# Designing an antibody against a Prevotellaceae helicase-associated domain

Lysine and arginine set a binder a double problem: their tips are charged and comfortable in water, while their long stems are greasy. This largely helical site on a helicase-associated domain-containing protein from Prevotellaceae is rich in such residues, mixed with acidic and hydrophobic ones. An antibody Fv has to make up for the water it displaces from the charged groups.

Target sequence: MATVNETKWLTKYQQLKDYVEQHHQLPDKKKVENRGLLNWWKYNKKLAKLDKLSEEKLRMLQELSDSRIIKSDKKALFL

Starting Fv: VH: QVQLVQSGAEVKKPGASVKVSCKAFGYTFTYYHIHWVRQAPGQGLEWVGWINPRRGRTNYAQKFQGRVTMTRDTSISTAYMELSRLRSDDTAVYYCARSTFLNFPFRIWGQGTMVTVSS VL: DIQMTQSPSSVSASVGDRVTIACRASESIDDELNWYQQRPGKAPQLLIYAADILESGVPSRFSGSGSGTDFTLTINSLQPEDFATYYCQQDDSSTVTFGGGTKLEIK

Computed backbone of the complex, before any changes:
């Protein structure tokens, strides 16, 4: 069962994933409405750098990061 | 005891190709990107690209697009960088380095592989 | 791509001196800036990440500062082993960019 903190993390992850799937990039830092998602992403990057992020979350974030760079190749791998 | 061990020095003629290997020890190979960074004699560091070993996805610096191919063999925890149509200005030490995903600090570096391109 | 401009390209200093090396990004990278030390004939080694956090095992005479576009590496009380080349590196974008390097030489 996911804890309250794990559920909050997954909710933010899903919001960012939805954004990246729609726009094929991270949220623009110049738009106020995007700051929460972008800050969440940067916070998790820092946790990863500090070795404070679980292996599962690292893999999820890595897949998300890769999807913004190689969009067409990722869709092709779907087949 | 995490480490990256690279193949030995290479001497090539212009127009040839070179394939450098980077074997990973002490960690789960498929969990981390492998980056390739080169350094010409007396020059700075130049990023060549990365490979995600899990599915073999790559991202190359624009300068190398079309000449570099990065691959891996997960059964032996080894990444490869092949550079084709070599020129004299490709003479450099080629390093592999590990990161969790794109742009994380490179905490683990291979020892470097000298590639010399001369006629 | 984010360009990294490093200055000076070289500096001469004596053991015990304080040295400051600058790195400027072409656009804001918040605190996503790393510093590496490279001794002759060796692979680079991480010194500082996230602009100001020392990597494990790095002596406290090294410090980093800055955010946004302007970053500084400071070495207090230089030791003989500190004579090396130093590189900054951004990790905010999908590509990797290094500064041009600063060679620190014994005076």
């Amino acid at each position: 069962m996911a804890t309250v903190n794990e559920t909050k993390w997954l909710t933010k992850y899903q919001q960012l994933k939805d954004y990246v799937e729609q726009h094929h990039q991270l949220p623009d830092k110049k738009k106020v409405e995007n700051r929460g998602l972008l800050n969440w992403w940067k916070y998790n990057k820092k946790l990863a750098k500090l070795d404070k992020l679980s292996e599962e979350k690292l893999r999820m974030l890595q897949e998300l990061s890769d999807s913004r760079i190689i969009k067409s190749d990722k869709k092709a791998l779907f087949l | 005891q995490v480490q990256l061990v690279q193949s030995g020095a290479e001497v090539k003629k212009p127009g040839a190709s070179v394939k450098v290997s980077c074997k990973a020890f002490g960690y789960t190979f498929t969990y981390y990107h492998i980056h390739w960074v080169r350094q010409a004699p007396g020059q700075g560091l130049e990023w060549v690209g990365w490979i995600n070993p899990r599915r073999g996805r790559t991202n190359y610096a624009q300068k190398f697009q079309g000449r570099v191919t990065m691959t891996r063999d997960t059964s032996i925890s080894t990444a490869y960088m092949e550079l084709s149509r070599l020129r004299s200005d490709d003479t450099a030490v080629y390093y592999c380095a590990r990161s969790t995903f794109l742009n994380f600090p490179f905490r683990i570096w291979g020892q470097g592989t000298m590639v010399t391109v001369s006629s | 791509d984010i360009q990294m401009t490093q200055s000076p390209s070289s500096v001469s200093a004596s053991v015990g001196d304080r040295v400051t090396i600058a790195c400027r990004a072409s656009e804001s990278i918040d605190d996503e800036l790393n510093w590496y030390q490279q001794r002759p004939g060796k692979a680079p080694q991480l010194l500082i990440y996230a602009a100001d956090i020392l990597e494990s095992g790095v002596p406290s005479r090294f410090s980093g500062s800055g955010s946004g576009t302007d970053f500084t590496l400071t070495i207090n009380s230089l030791q003989p082993e500190d004579f090396a080349t130093y590189y900054c590196q951004q990790d905010d974008s999908s590509t990797v960019t290094f500064g041009g390097g600063t060679k620190l030489e014994i005076k």

None of these binders has been made or tested, so all structures and binding effects are predictions. Numbering runs sequentially along each chain. Antibody residues carry VH or VL, and all others belong to the target.

At the start, VH F101 in CDR-H3 lies against W41, K45, L61 and Q62, while acidic VL residues pair with K42, K45, K46 and K49. Each candidate is built from and compared with the reference, the best design so far.

## VH F104→W / VH R107→W

Predicted affinity falls with these two CDR-H3 tryptophans. VH W104 covers K45, A48 and K49 just as phenylalanine does, while VH W107 gives up arginine's hydrogen bond to the K49 backbone. That loss may matter, though the mutations cannot be separated.

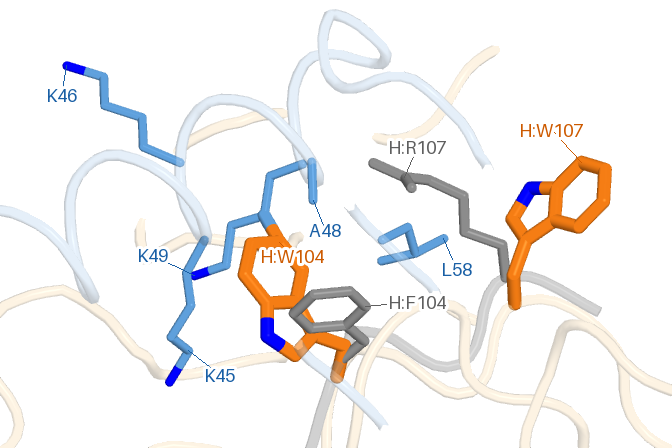
VH F104→W / VH R107→W near K45, A48 and K49, with old side chains gray, new ones orange and target residues blue. These views use one predicted model apiece and draw its polar contacts as dashes; the discussion ignores those that don't recur across predictions.

## VH T100→G / VL S28→F

This pair underperforms in silico. Glycine removes the contact of VH T100 with L58, and phenylalanine in CDR-L1 loses the backbone hydrogen bond from VL S28 to K29. VH F101 also leaves W41, possibly because glycine loosens its loop.

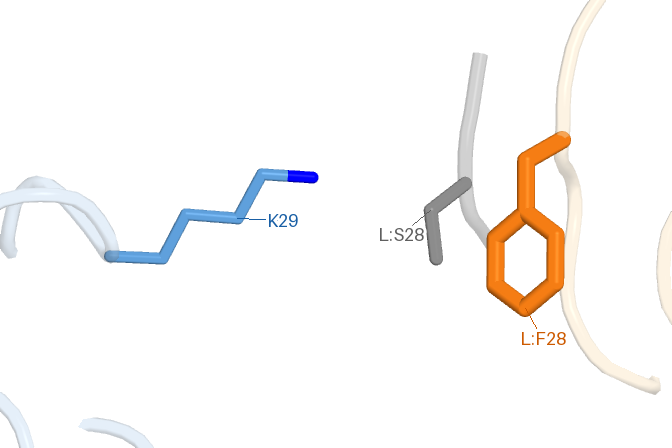
VL S28→F beside target K29.

## VH R107→N / VL D92→E

The result is a predicted loss. In the reference, VH R107 bonds to the K49 backbone and VL D92 in CDR-L3 forms a salt bridge with K42. Glutamate keeps the charge with longer reach, but the candidate cannot be placed reliably, leaving the cause open.

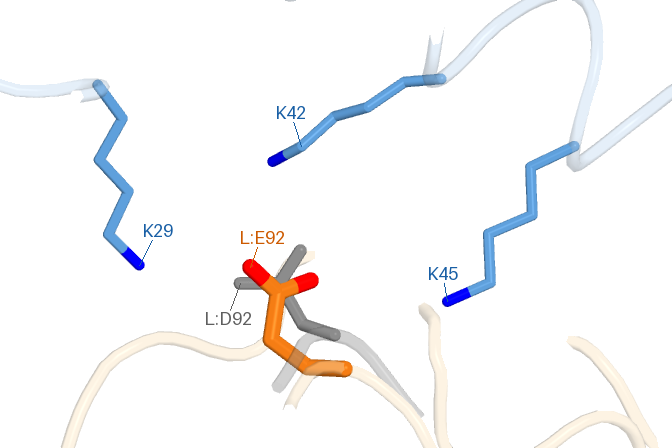
VL D92→E with target K29, K42 and K45.

## VH F101→H / VL D30→L

This candidate is a poorer predicted binder. Histidine replaces the phenyl ring against W41 and L61 with a more polar one, and leucine removes the CDR-L1 charge that pairs with K42. The modelled complex is too uncertain to show what either does instead.

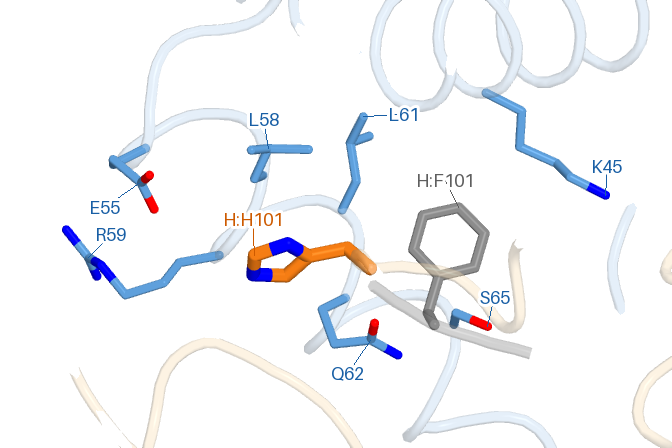
VH F101→H among target K45, L58, L61 and Q62.

## VH F101→H / VH P105→L

Predicted affinity rises, and both mutations enter the reference. The antibody shifts: VH H101 leaves the W41/L61 patch, rests against Q62 and D66, and makes a backbone hydrogen bond to S65. VH L102 takes over the patch, and VH N103 bonds to the K45 backbone, although VH H33 loses Q62 and D66.

VH P105 only grazes K49, and its replacement has no lasting contact. Removing proline's constraint may let CDR-H3 settle differently, but neither mutation is tested alone.

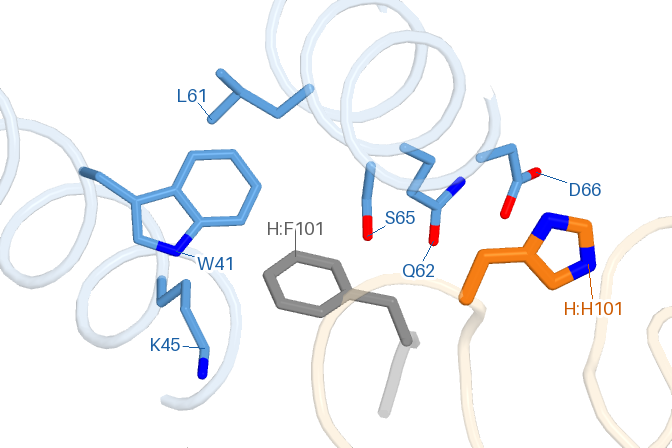
VH F101→H with target W41, L61, Q62, S65 and D66.

## VH L102→D / VL E27→T

A large predicted loss follows. In the reference, VH L102 nestles against W41, K45, L61 and Q62, and VL E27 in CDR-L1 pairs with K29. No dependable pose emerges, but burying a carboxylate on a hydrophobic patch and deleting a salt bridge are both plausible costs.

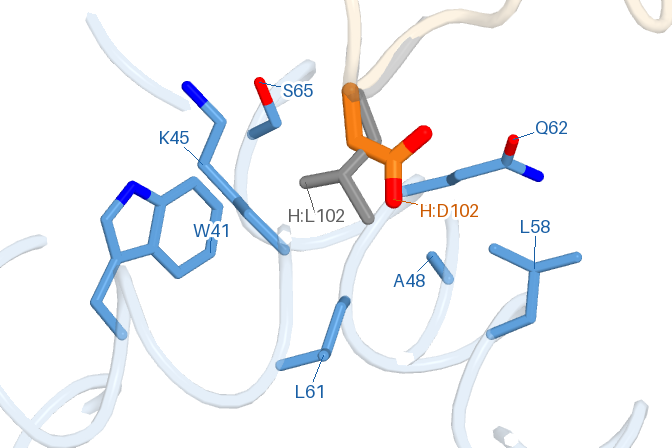
VH L102→D, overlaid on the reference pose, near target W41, K45, L61 and Q62.

## VL D92→Y / VL S94→W

With two aromatics in CDR-L3, predicted affinity falls. Tyrosine forfeits the salt bridges from VL D92 to K29 and K42. VL S94 only brushes R68, whereas tryptophan meets L79 in a different binding pose. The new packing apparently fails to repay the lost charge pairing.

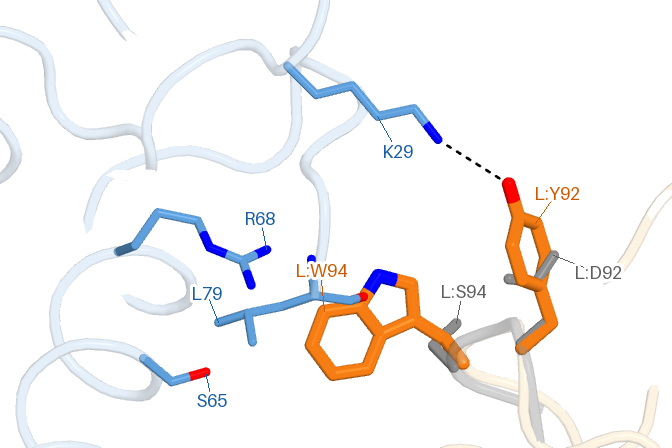
VL D92→Y / VL S94→W near target K29, R68 and L79, with the reference overlaid on the new pose.

## VH N103→D / VL E32→D

This candidate is a much poorer predicted binder. Asparagine at VH 103 can donate a hydrogen bond to the K45 backbone, which an aspartate side chain cannot. Shortening VL E32 in CDR-L1 could also disturb its salt bridge with K45. Without a trustworthy pose, both ideas remain inferences.

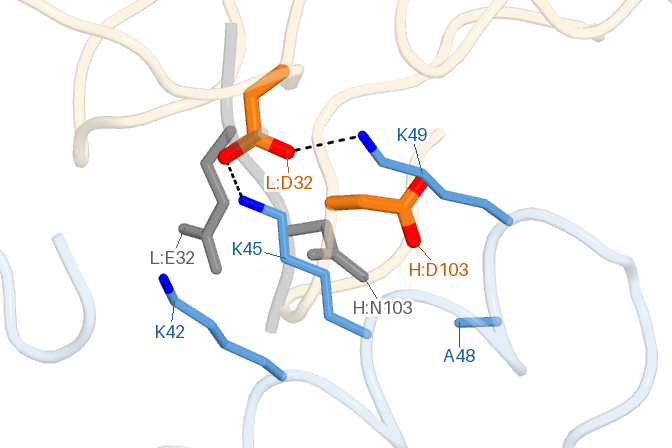
VH N103→D / VL E32→D with target K42, K45, A48 and K49.

## VH N52→R / VL E55→Q

The combination underperforms in silico. In CDR-H2, arginine turns a hydrogen bond with D66 into a salt bridge with added packing. VL 55 in CDR-L2 makes no stable contact before or after. These favorable-looking contacts do not explain the result.

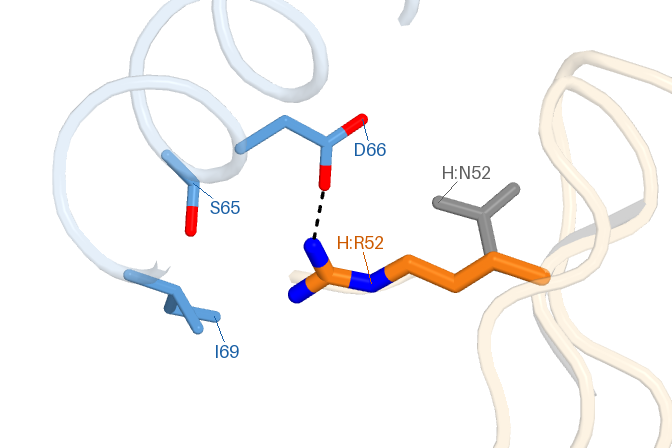
VH N52→R near target S65, D66 and I69, with the reference overlaid on the new pose.

## VL D31→F / VL I53→L

Predicted affinity drops. VL D31 in CDR-L1 pairs with K46 and VL I53 in CDR-L2 touches L50, but neither replacement holds on to the target. The antibody shifts and VL E27 loses its bridge to K29, so the cost may spread beyond the mutated sites.

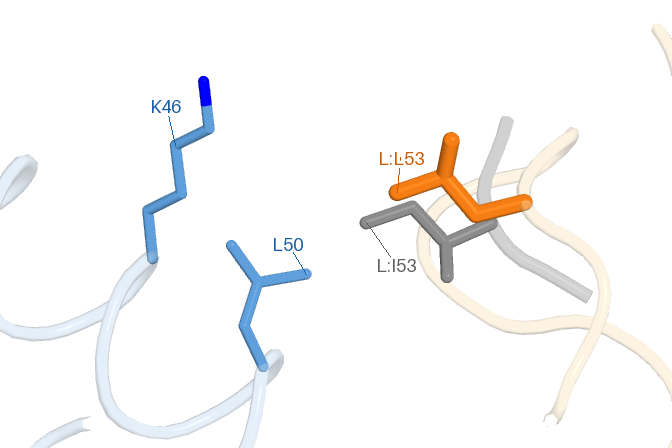
VL I53→L beside target K46 and L50.

## VH R54→Y / VL E32→D

These mutations bring a predicted loss. VH R54 in CDR-H2 has no steady partner in the reference, and tyrosine merely skims E63. The shorter VL D32 pairs with K49 instead of K45, and VL D91 loses its backbone hydrogen bond to K45. A looser hold on that lysine may contribute.

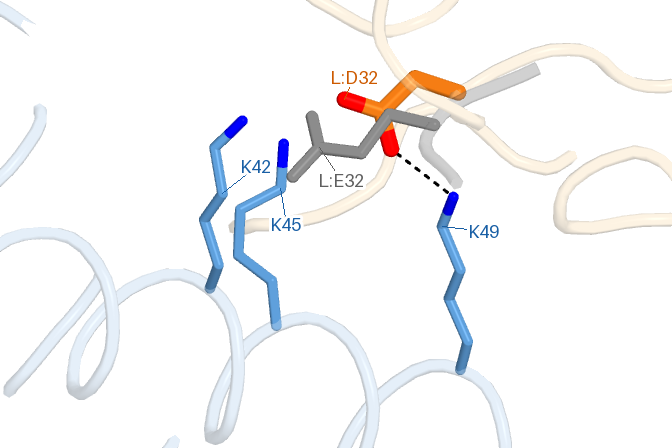
VL E32→D among target K42, K45 and K49.

## VH N103→D / VL E27→D

Predicted affinity falls sharply. The original residues bond to the K45 backbone and pair with K29, respectively, and their replacements cannot be located with confidence. Another large loss involving VH N103→D, now with a different partner, casts suspicion on removing the amide.

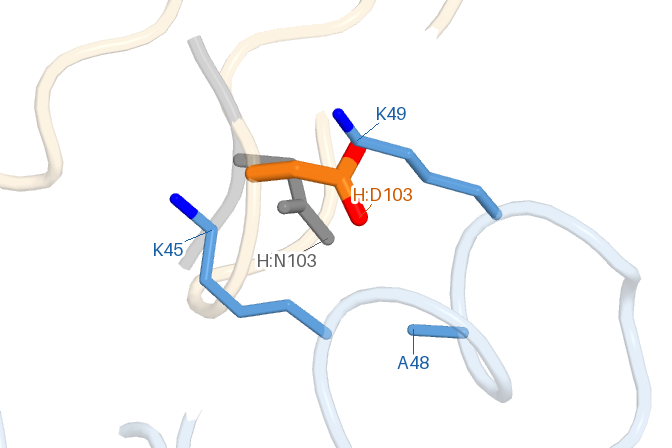
VH N103→D beside target K45, A48 and K49.

## VL E55→Q / VL S94→L

This pair brings a large predicted gain and becomes the reference. Leucine at VL 94 rests against R68, which serine hardly reaches, plausibly using arginine's hydrocarbon stem. VL E32 also gains packing against K42.

VL Q55, like the glutamate before it, has no stable target contact. The contacts therefore point toward leucine, although no candidate isolates it.

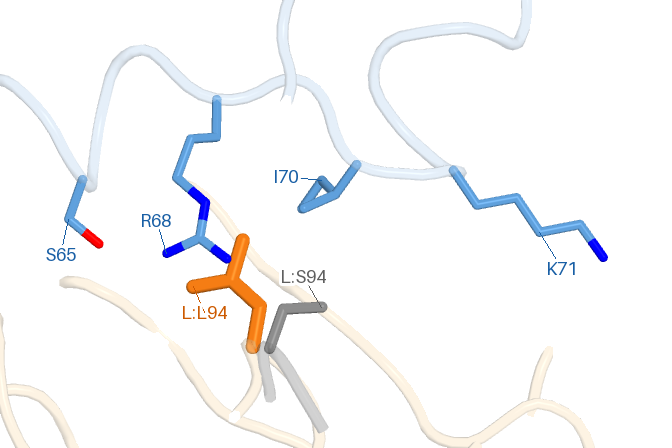
VL S94→L with target S65, R68, I70 and K71.

## VL D31→G / VL D91→I

The candidate underperforms heavily in silico. It removes the acids that pair with K46 and K49, and VL D91 in CDR-L3 also supplies a backbone hydrogen bond to K45. Its pose is unresolved, but poorer charge matching is a likely cost.

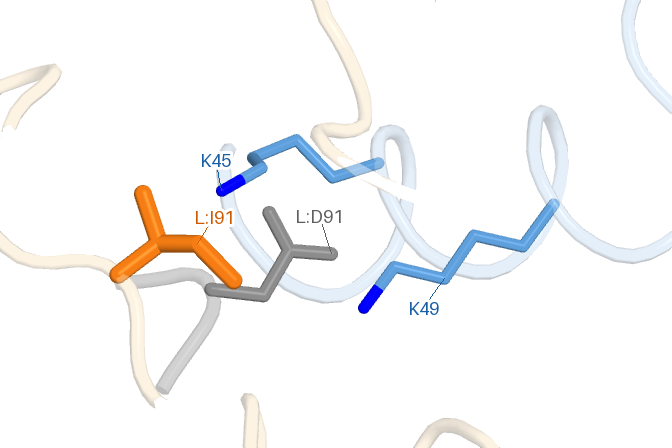
VL D91→I, overlaid on the reference pose, near target K45 and K49.

## VH N103→D / VL E32→D on the updated reference

The pair again gives a large predicted loss. VH D103 still lies against K45 and K49 but lacks the hydrogen bond to the K45 backbone. VL D32 forms salt bridges with K42, K45 and K49, where glutamate bridges only to K45. Extra charge pairing seems unable to replace a well-placed hydrogen bond.

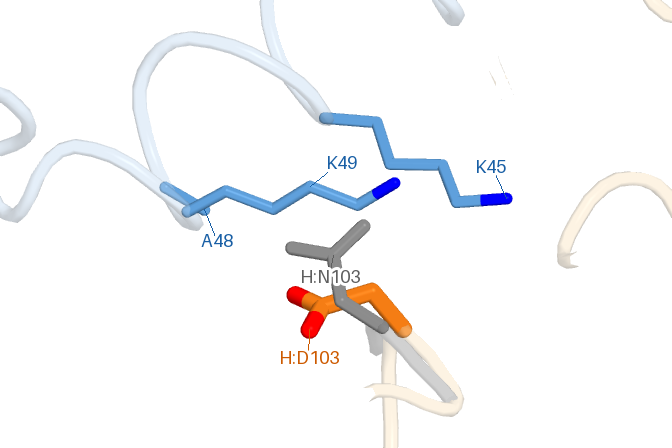
VH N103→D with target K45, A48 and K49.

## VH H101→F / VL L94→S

Restoring these starting residues makes a far poorer predicted binder. Phenylalanine spreads over W41, L58, L61, Q62 and S65, where histidine touches just Q62, while serine gives up R68. The antibody shifts, and CDR-H2 loses contacts with R68, I70 and S72. Broader packing at one position may come at the expense of the rest.

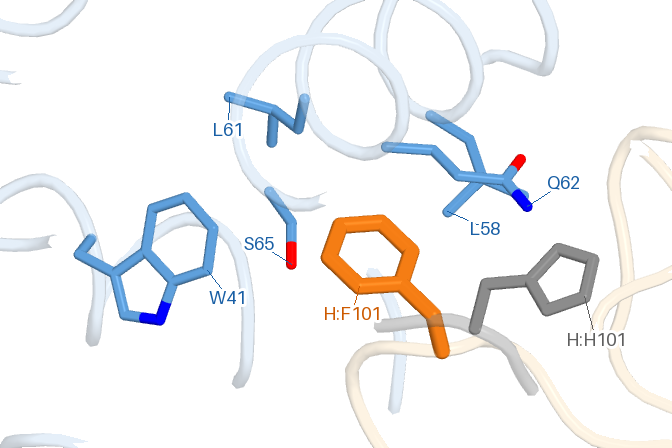
VH H101→F among target W41, L58, L61, Q62 and S65.

## VL S28→D / VL Y49→E

Predicted affinity falls steeply with these added acids. VL D28 loses serine's backbone hydrogen bond to K29, and VL E49 scarcely reaches K49, against which the framework tyrosine rests. Neither forms a salt bridge, suggesting that negative charge needs the right geometry to help.

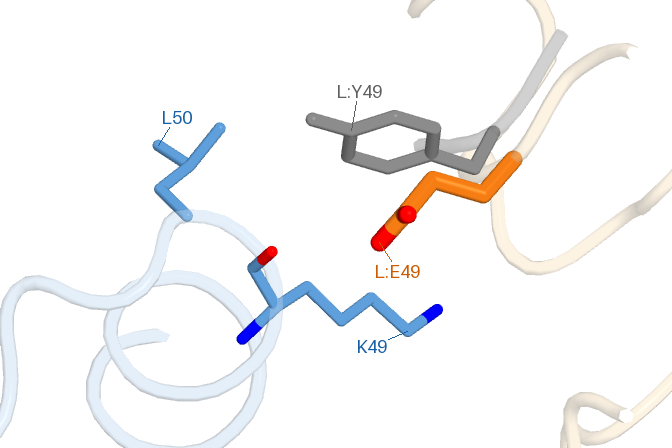
VL Y49→E beside target K49 and L50.

## The final design: VH F101→H / VH P105→L / VL E55→Q / VL S94→L

The best design carries these four mutations and is a far better predicted binder than the start, with a confidently modelled interface.

Final Fv: VH: QVQLVQSGAEVKKPGASVKVSCKAFGYTFTYYHIHWVRQAPGQGLEWVGWINPRRGRTNYAQKFQGRVTMTRDTSISTAYMELSRLRSDDTAVYYCARSTHLNFLFRIWGQGTMVTVSS VL: DIQMTQSPSSVSASVGDRVTIACRASESIDDELNWYQQRPGKAPQLLIYAADILQSGVPSRFSGSGSGTDFTLTINSLQPEDFATYYCQQDDSLTVTFGGGTKLEIK

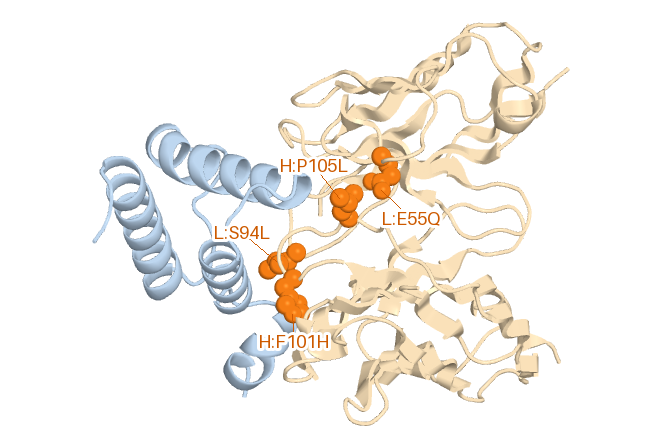
The whole complex, with the target pale blue, the antibody pale orange and the mutated side chains as orange spheres.

## What this target wants

Because the mutations come in pairs, preferences at single positions are inferences. In CDR-H3, the predictions favor a hydrophobic VH L102 against W41 and L61 and a hydrogen-bond donor, VH N103, at the K45 backbone. That arrangement appears with histidine at VH 101 and leucine at VH 105.

Around this core, they favor acids at VL 27, 30, 31, 32, 91 and 92 facing K29, K42, K45, K46 and K49. Packing complements those charges: VL L94 on R68, VL Y49 on K49, and VH W50 and VH N59 on I70. VH R57 adds hydrogen bonds to the D66 and R68 backbones and a salt bridge with D73.

The predictions argue against acids at VH 102 or 103, against removing or resizing the paired VL acids, and against trading established contacts for extra bulk or negative charge.